# Nanobody designs against a HEPN domain-containing protein

Target, a HEPN domain-containing protein: MNQDKIIKDLVCKWIKKAKNDLLSAERELSFEDPITDVVCFHCQQSAEKYLKAFLVHHQVYFPMTHRILELLELCATIDLSFREELEDADILTDYAVELRYPDIWLETGIEESKEALEIAKKVKEFVLKKLGVESDKNTKQNQT

Starting nanobody (both chains numbered sequentially, not by an antibody scheme): EVQLVESGGGLVQAGGSLRLSCVASGITPTNHLKAWYRQPPGNERDWVATIGRRRVNYADSVKGRFTVSRDNAKNTLYLQMNSLEPEDTATYYCIDYYYDIWGQGTLVTVSS

Backbone model:
């Protein structure tokens, strides 16, 4: 009983962080001169965290990784449709590289950012559907 | 299991050209992010160029003289170096950011 609540609470925390990353990407891209590498970074972070939320829900161990395909393969051990539907999301993996290599120069553009955002939204909608969580807008909060 | 091996280094006169290769083994080819770095003797390692899914980016010091390409059939990353200068003398390394691995390096010496 208590363990189920702990897991549910942890899943909700992962989803909240993933949602905030996606919102950050959307907001930055909405500016006239967006910082496109920041957009792409947050898209990768959002997708990663949604997939991790799914794995936590099913109590599947995952290593510390930013590789989207690795997380998709773990998700696919539970539900094969993750690999079938989301394989192309692995293009986001490169956008996390600066976490380990701060001296890299990775130039991105607007079209690349729009693509990244669409992929991150697809991952969000797919994961929330599989978890049975409504795609809430602004009303879910202030409850503990 | 994933290994990167650079080759093609050597001694060359200023103004000359070299082509470096970085052969990957233990993986299938991908368009994920890869790069060339170099370490001049007695100095820190410097970024040279990055090749991603959509574009290649170069350090200002090599732009117009160096070209990065990949051949997925051979699982190989290339660095074509033209109009070499003594300042290009360094050990050149390739890196695959997706797997977090570096090659062993290949020495390029440019004499005047």
């Amino acid at each position: 009983m208590n363990q189920d609540k702990i897991i549910k609470d942890l899943v909700c925390k992962w989803i909240k962080k993933a949602k905030n990353d996606l919102l950050s990407a959307e907001r930055e891209l909405s500016f006239e001169d967006p910082i496109t590498d920041v957009v792409c970074f947050h898209c990768q972070q959002s997708a990663e965290k949604y997939l991790k939320a799914f794995l936590v829900h099913h109590q599947v161990y995952f290593p510390m990784t930013h590789r989207i395909l690795e997380l998709l393969e773990l998700c696919a051990t539970i539900d094969l449709s993750f690999r079938e539907e989301l394989e192309d999301a692995d293009i986001l993996t490169d956008y996390a590289v600066e976490l380990r290599y701060p001296d890299i120069w990775l130039e991105t553009g607007i079209e690349e950012s729009k693509e990244a955002l669409e992929i991150a939204k697809k991952v969000k909608e797919f994961v929330l559907k599989k978890l049975g969580v409504e795609s809430d807008k602004n009303t879910k909060q202030n409850q503990t | 299991e994933v290994q990167l091996v650079e080759s093609g280094g050597g001694l060359v006169q200023a103004g000359g050209s070299l082509r470096l290769s970085c052969v990957a083994s233990g993986i299938t080819p991908t368009n994920h992010l890869k790069a060339w770095y170099r370490q001049p003797p007695g100095n820190e390692r410097d970024w040279v160029a990055t090749i991603g899914r959509r574009r290649v980016n170069y350090a200002d010091s090599v732009k117009g003289r160096f070209t990065v390409s990949r051949d997925n059939a051979k699982n190989t990353l290339y660095l074509q170096m033209n109009s070499l200068e003594p300042e290009d003398t360094a050990t050149y390394y390739c890196i695959d950011y997706y797997y977090d691995i570096w090659g062993q390096g290949t020495l390029v010496t440019v004499s005047s």

All structures and binding changes described here were predicted computationally for each variant, and none was measured.

## Binder positions 33, 57 and 97

When introduced into the starting binder, Leu33→Ile + Asn57→Lys impaired predicted binding. In CDR1, Leu33 had made a backbone hydrogen bond to the target's Asp94 and rested against its Asp94, Val97 and Leu106. Isoleucine kept the bond but traded Val97 for Ile104. In CDR2, Lys57 lay against the target's Trp105 as asparagine had, while the binder's framework Trp47 lost touch with that ring. Either shift in packing could have mattered, and the starting sequence remained the working design.

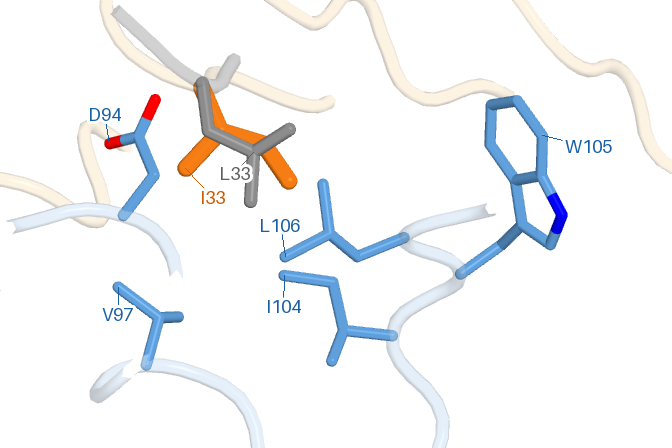
Leu33→Ile near the target's Asp94, Val97, Ile104 and Leu106, with the old side chain in gray, the new one in orange and target residues in blue. These views use one predicted model apiece and draw its polar contacts as dashes; a bond that most other predictions lack is treated as absent in the text.

Relative to the working design, Leu33→Ile + Tyr97→Asn gave a far poorer predicted binder and was dropped. Tyr97, in CDR3, had covered the target's Val97, Tyr101 and Ile104 and made a backbone hydrogen bond to its Arg100. The variant could not be placed on the target with confidence, leaving no new contacts to examine. Asparagine may have been too polar for that largely hydrophobic patch, although Ile33 could have contributed.

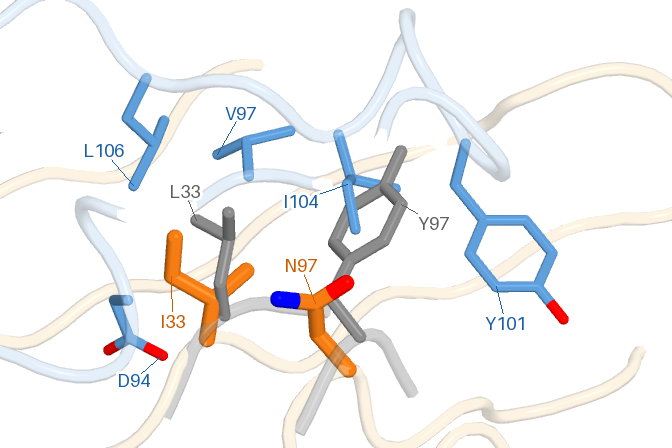
Leu33→Ile + Tyr97→Asn, shown with the target's Asp94, Val97, Tyr101, Ile104 and Leu106.

## CDR3 and the target's Asp90–Tyr101 surface

Arg55→Phe + Tyr98→Arg was expected to weaken binding greatly and was not kept. In CDR2, Arg55 had formed a salt bridge with the target's Glu112 and a hydrogen bond to its Glu107 backbone. Phenylalanine could make neither and simply lay along target residues 106 to 108. In CDR3, Tyr98 had touched the target's Arg67, Asp90 and Thr93, hydrogen-bonding to the first two. Arg98 left Arg67 and formed salt bridges with the target's Asp90 and Asp94, while the binder's His32 lost its hydrogen bonds to both. The new charge pairs may therefore have come at the expense of an existing network.

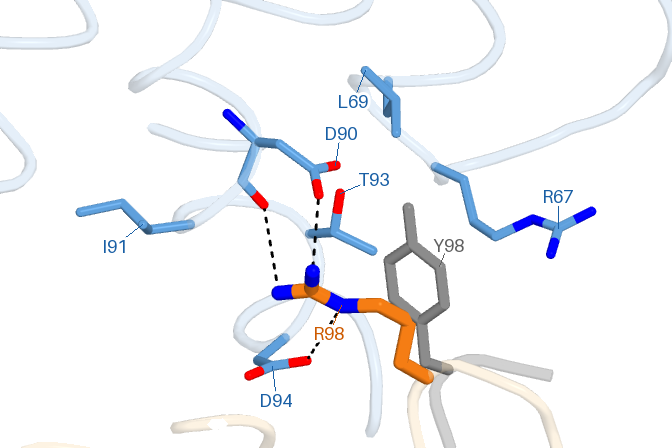
Tyr98→Arg beside the target's Arg67, Asp90, Thr93 and Asp94.

The predicted outcome of Asn57→Lys + Tyr97→Arg for engagement of the target was a large loss, and the working design stood. No reliable model of the complex emerged, so what became of the old contacts, Asn57 with the target's Trp105 and Tyr97 with its hydrophobic patch, was unknown. Lys57 had still allowed a modelled complex when paired with Ile33, which cast suspicion on the long, charged Arg97 without proving it responsible.

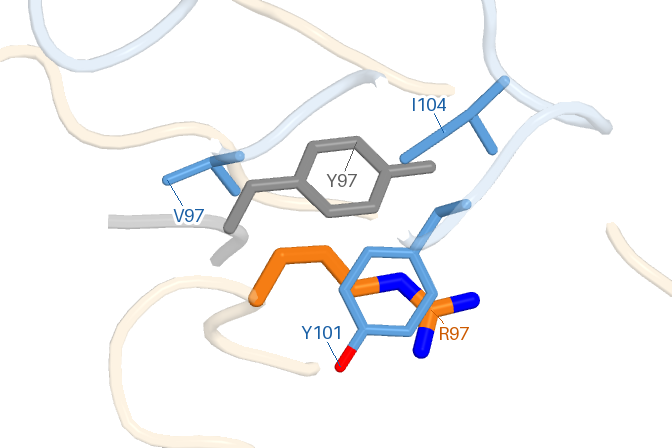
Tyr97→Arg, shown with the target's Val97, Tyr101 and Ile104.

When Asn57→Ser + Tyr98→His was introduced into the working design, predicted binding declined, and the pair was set aside. Ser57 exchanged packing on the target's Trp105 for a hydrogen bond to its Glu107. His98 retained tyrosine's hydrogen bond to the target's Asp90 and its contact with Thr93, but no longer engaged Arg67. As with Arg98, the binder's His32 lost its bonds to the two target aspartates, suggesting that positions 32 and 98 were coupled.

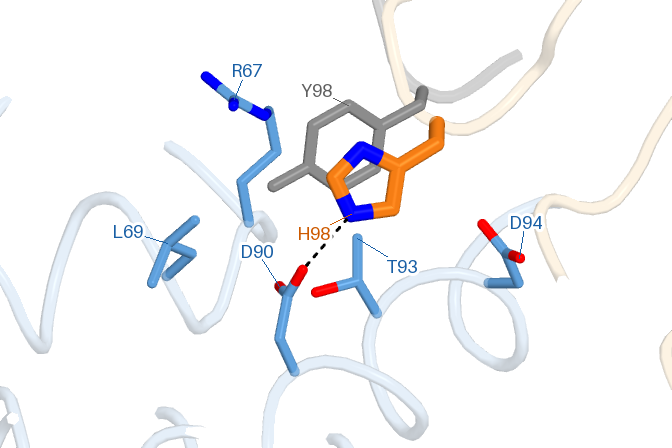
Tyr98→His beside the target's Arg67, Asp90, Thr93 and Asp94.

Introduced into the same binder, Leu33→Ser + Asp100→Glu impaired modelled binding and was not carried forward. Serine added hydrogen bonds to the target's Asp94 and Glu98 but gave up all of leucine's packing. In CDR3, Glu100 preserved aspartate's salt bridge to the target's Arg100 and hydrogen bond to its Tyr101. Elsewhere, the binder's Tyr37 and Tyr97 lost hydrogen bonds to the target's Asp103 and Arg100, respectively. The extra polar contacts may have been poor compensation for the lost hydrophobic cover, though the longer acid could also have shifted the fit.

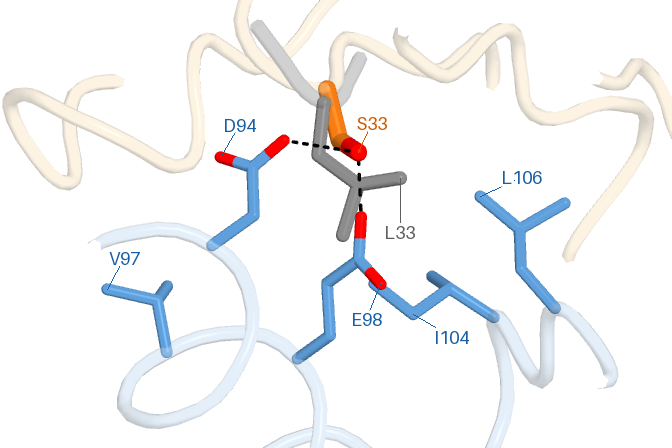
Leu33→Ser among the target's Asp94, Val97, Glu98, Ile104 and Leu106.

## CDR2 and the target loop around Trp105

Relative to the working design, Arg55→Asn + Tyr97→Thr made a better predicted binder and became the new working design. Asn55 kept the hydrogen bond to the target's Glu107 backbone without arginine's salt bridge to Glu112. Thr97 still touched the target's Val97 and Tyr101, but gave up Ile104 and the backbone bond to Arg100. The binder's framework Tyr37 and Trp47 now reached Ile104, and its Asn57 gained a hydrogen bond to the target's Glu107. Smaller side chains may have let the target loop settle against the framework, although neither mutation could be credited alone.

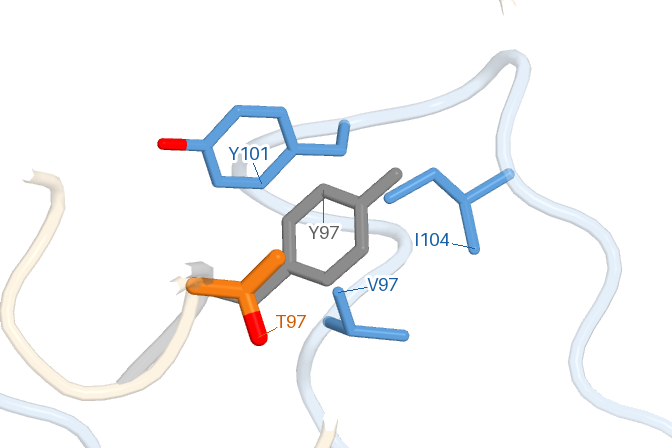
Tyr97→Thr beside the target's Val97, Tyr101 and Ile104.

Arg54→Leu + Asn57→Ser was expected to improve binding, and both mutations joined the working design. Leu54, in CDR2, stayed against the target's Glu112 but lost arginine's salt bridge to Glu115. Asn57 had hydrogen-bonded to the target's Glu107, including its backbone. Ser57 bonded to the backbones of both Trp105 and Glu107 and still packed against Trp105, while the binder's Thr50 gained its own bond to the Trp105 backbone. A short hydroxyl side chain plausibly suited this close approach to the target's main chain. Ser57 had also appeared in a weaker design alongside His98, so any benefit probably depended on its surroundings.

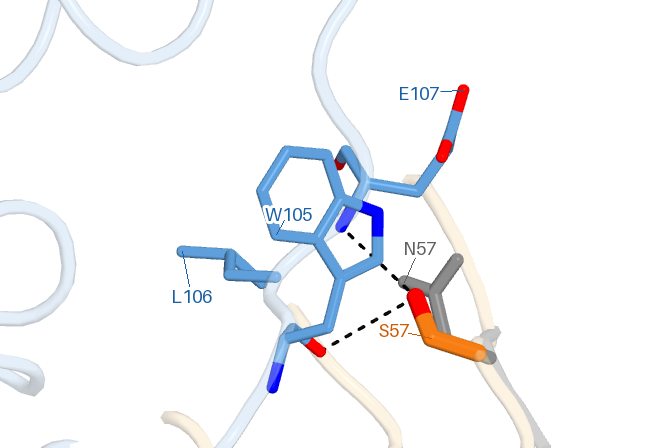
Asn57→Ser along the target's Trp105, Leu106 and Glu107.

## The target helix around Asp90 and Asp94

For engagement of the target, the predicted outcome of Leu33→Thr + Arg53→Phe was a large loss, so neither was retained. By now Leu33 touched the target's Asp94, Val97, Ile104 and Leu106. Threonine replaced that packing with an additional hydrogen bond to Asp94. In CDR2, Phe53 stayed against the target's Ile91 and gained a backbone bond to Asp94, but could not reproduce arginine's salt bridge to Glu115. With Arg54 already gone, this removed the binder's remaining charge pair there, which may have compounded the loss of packing.

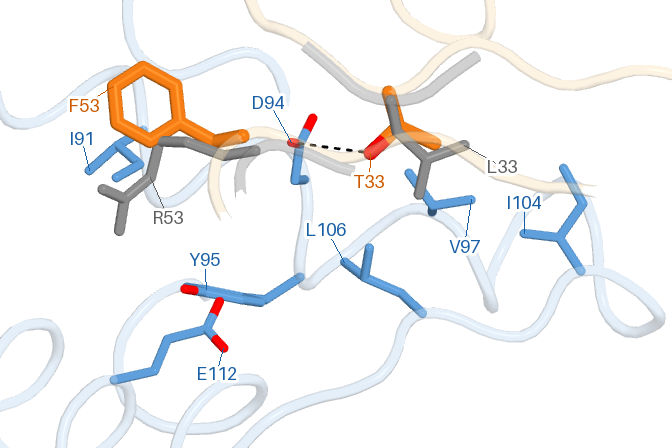
Leu33→Thr + Arg53→Phe near the target's Ile91, Asp94, Val97, Ile104 and Leu106.

When Gly52→Thr + Tyr98→Met was introduced, modelled binding declined and the working design was left unchanged. Gly52, in CDR2, had only grazed the target's Leu106. Threonine packed against it, but the binder's Leu33 lost that same contact and Thr50 lost its bond to the target's Trp105 backbone, hinting at crowding. Met98 still touched the target's Arg67 and Thr93 but, having no hydroxyl, lost tyrosine's hydrogen bond to Asp90, along with the packing there.

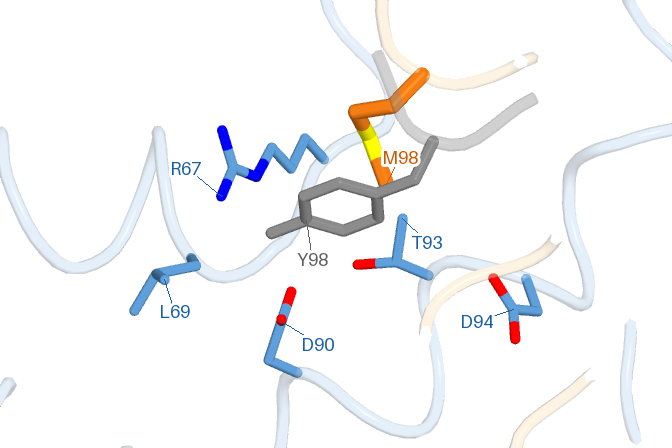
Tyr98→Met beside the target's Arg67, Asp90, Thr93 and Asp94.

In this binder, His32→Lys + Leu33→Gln impaired predicted binding and was discarded. His32 had packed against and hydrogen-bonded to both Asp90 and Asp94 of the target. Lysine engaged only Asp90, through a salt bridge and a bond to its backbone. Gln33 held on to the target's Asp94 and Val97 but not Ile104 or Leu106, and the binder's Ser57 lost its bond to the Trp105 backbone. The original CDR1 pair seemed better able to span the target's helix and loop together.

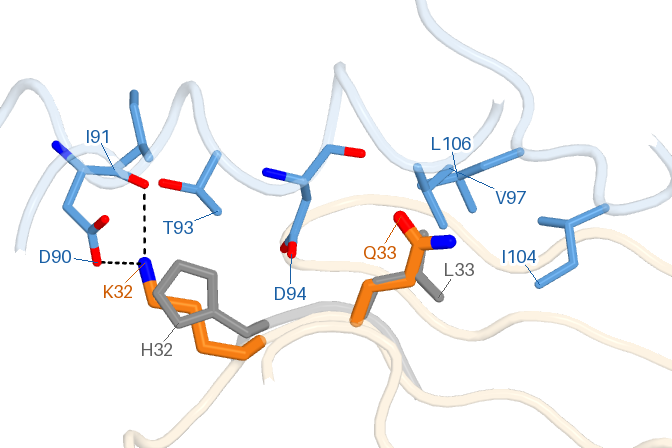
His32→Lys + Leu33→Gln near the target's Asp90, Asp94, Val97, Ile104 and Leu106.

## The target's loop backbone, Arg100 and Tyr101

Compared with the working design, Ser57→Pro + Asp100→Ala produced a much poorer predicted binder and was not adopted. Proline still touched the target's Trp105 but, with neither a hydroxyl nor a backbone NH, lost serine's bonds to the Trp105 and Glu107 backbones. Ala100 remained against the target's Arg100 without the salt bridge or the hydrogen bond to Tyr101. The binder's Asn55 also lost a bond it had acquired to the target's Glu112. Removing polar anchors at two separate sites probably accounted for the size of the drop.

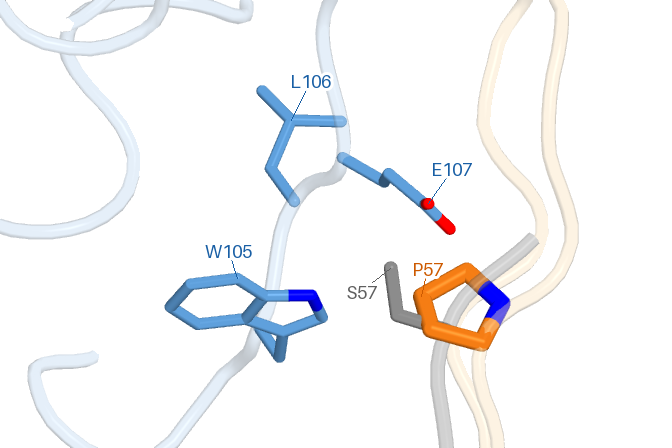
Ser57→Pro along the target's Trp105, Leu106 and Glu107.

Asn55→Tyr + Ile95→Met was expected to weaken binding and went no further. Tyrosine lay across the target's Glu107, Thr108 and Gly109, losing asparagine's hydrogen bonds to the Glu107 backbone and to Glu112. The binder's Ser57 lost its Glu107 bond too. In CDR3, Met95 touched the target's Tyr101 as isoleucine had, though the binder's Trp102 no longer did. As with Phe55 earlier, an aromatic ring appeared to be a poor substitute for a hydrogen bond to this loop.

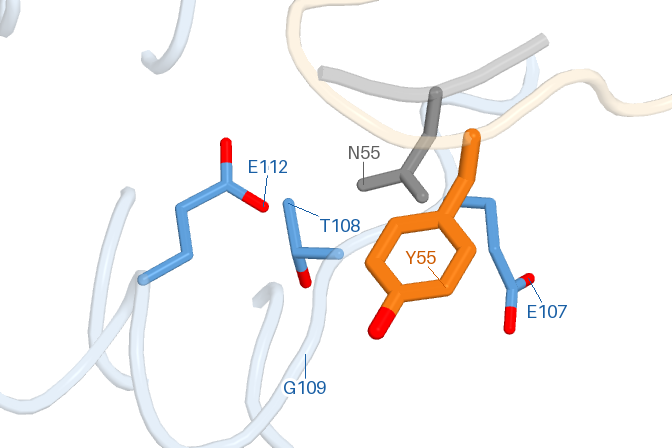
Asn55→Tyr near the target's Glu107, Thr108, Gly109 and Glu112.

The modelled outcome of Thr50→Val + Asp100→Phe was a loss of binding, and the working design stayed as it was. Valine, close to threonine in shape, kept the CDR2 contact with the target's Ile104 but had no hydroxyl to offer the Trp105 backbone. Phe100 lay against the target's Arg100 and Tyr101 without aspartate's salt bridge or hydrogen bond. Both mutations preserved contact while removing polar interactions, suggesting that packing alone was insufficient at one or both sites.

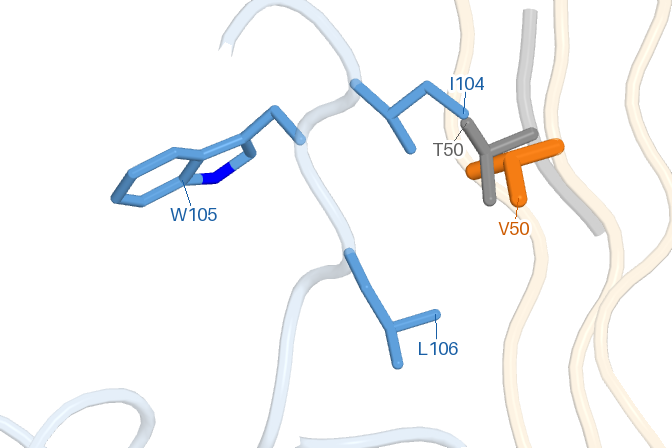
Thr50→Val beside the target's Ile104, Trp105 and Leu106.

## The patch around the target's Val97

When Leu33→Arg + Thr97→Arg was introduced into the working design, predicted binding fell sharply, and neither mutation was kept. Arg33 formed a salt bridge with the target's Glu98 but lost leucine's contacts with Val97 and Ile104. Arg97 left the target's Val97 and Tyr101 for Ile104 and a salt bridge with Asp103. The binder's Tyr37, Trp47 and Thr50 each lost a contact with the target loop. Despite the acidic residues nearby, this patch seemed to reward nonpolar cover more than complementary charge.

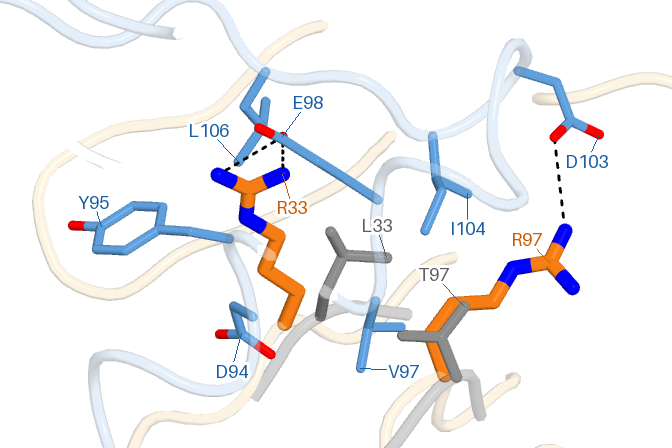
Leu33→Arg + Thr97→Arg among the target's Asp94, Val97, Glu98, Asp103 and Ile104.

Introduced into the same binder, Leu33→Arg + Thr97→Tyr greatly impaired predicted binding and was also dropped. Tyr97 regained its original contacts, adding the target's Ile104 and a backbone bond to Arg100 to those threonine had made. Arg33 touched the target's Asp94, Tyr95 and Leu106, again missing Val97 and Ile104. The binder's Tyr37 lost Ile104, and its Thr50 lost the bond to the Trp105 backbone. Arg33 was common to both sharply weakened designs and was a likely contributor, though tyrosine's bulk may also have displaced the loop.

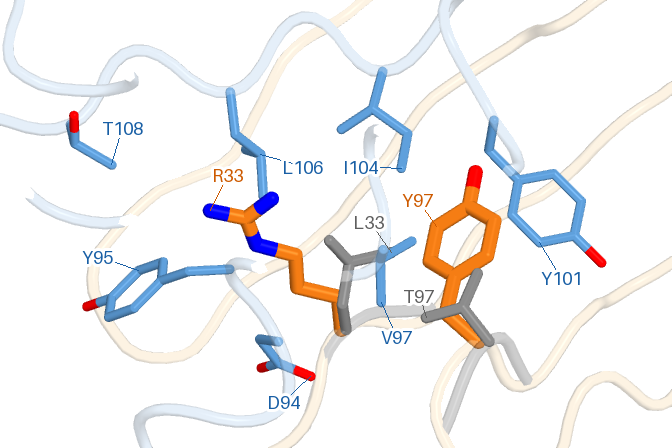
Leu33→Arg + Thr97→Tyr among the target's Asp94, Tyr95, Val97, Tyr101, Ile104 and Leu106.

## What the target wants from a binder

The best design carried Arg54→Leu + Arg55→Asn + Asn57→Ser + Tyr97→Thr. Its interface was modelled with confidence, and it was predicted to bind far better than the starting nanobody.

Its sequence: EVQLVESGGGLVQAGGSLRLSCVASGITPTNHLKAWYRQPPGNERDWVATIGRLNVSYADSVKGRFTVSRDNAKNTLYLQMNSLEPEDTATYYCIDTYYDIWGQGTLVTVSS

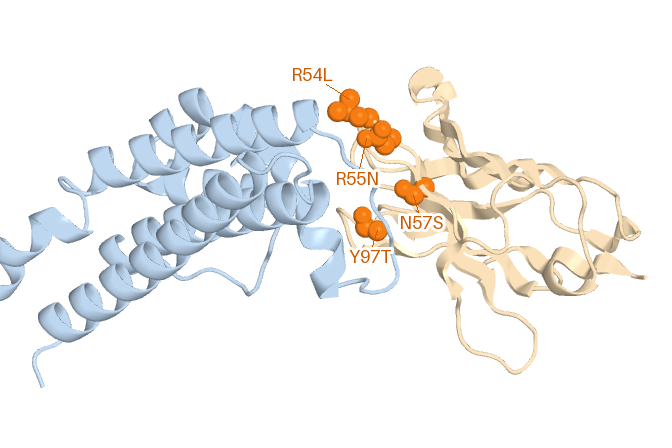
The whole final complex, with the target in pale blue, the binder in pale orange and the side chains that differ from the start as orange spheres.

Because mutations always came in pairs, preferences at single positions remained inferences. On the target's helical surface, the predictions favored binder His32 bridging Asp90 and Asp94, with Tyr98 providing both a ring and a hydroxyl near Arg67, Asp90 and Thr93. They favored leucine at binder position 33, where all five replacements appeared only in weaker designs, and a compact threonine at 97 against the target's Val97 and Tyr101. Framework Tyr37 and Trp47 completed the cover of the target's Ile104.

Along the backbone of the target's Trp105 and Glu107, the predictions favored small hydrogen-bonding residues, namely binder Thr50, Asn55 and Ser57, with glycine leaving room at 52. The preferred salt bridges joined binder Asp100 to target Arg100 and binder Arg53 to target Glu115, while position 54 accepted leucine.

The predictions argued against polar or charged residues at binder position 33, asparagine or arginine at 97, aromatic rings at 55, proline at 57 and nonpolar residues at 100. They also gave no support to adding positive charge simply because this surface is acidic: every design that introduced an arginine or lysine was predicted to bind less well.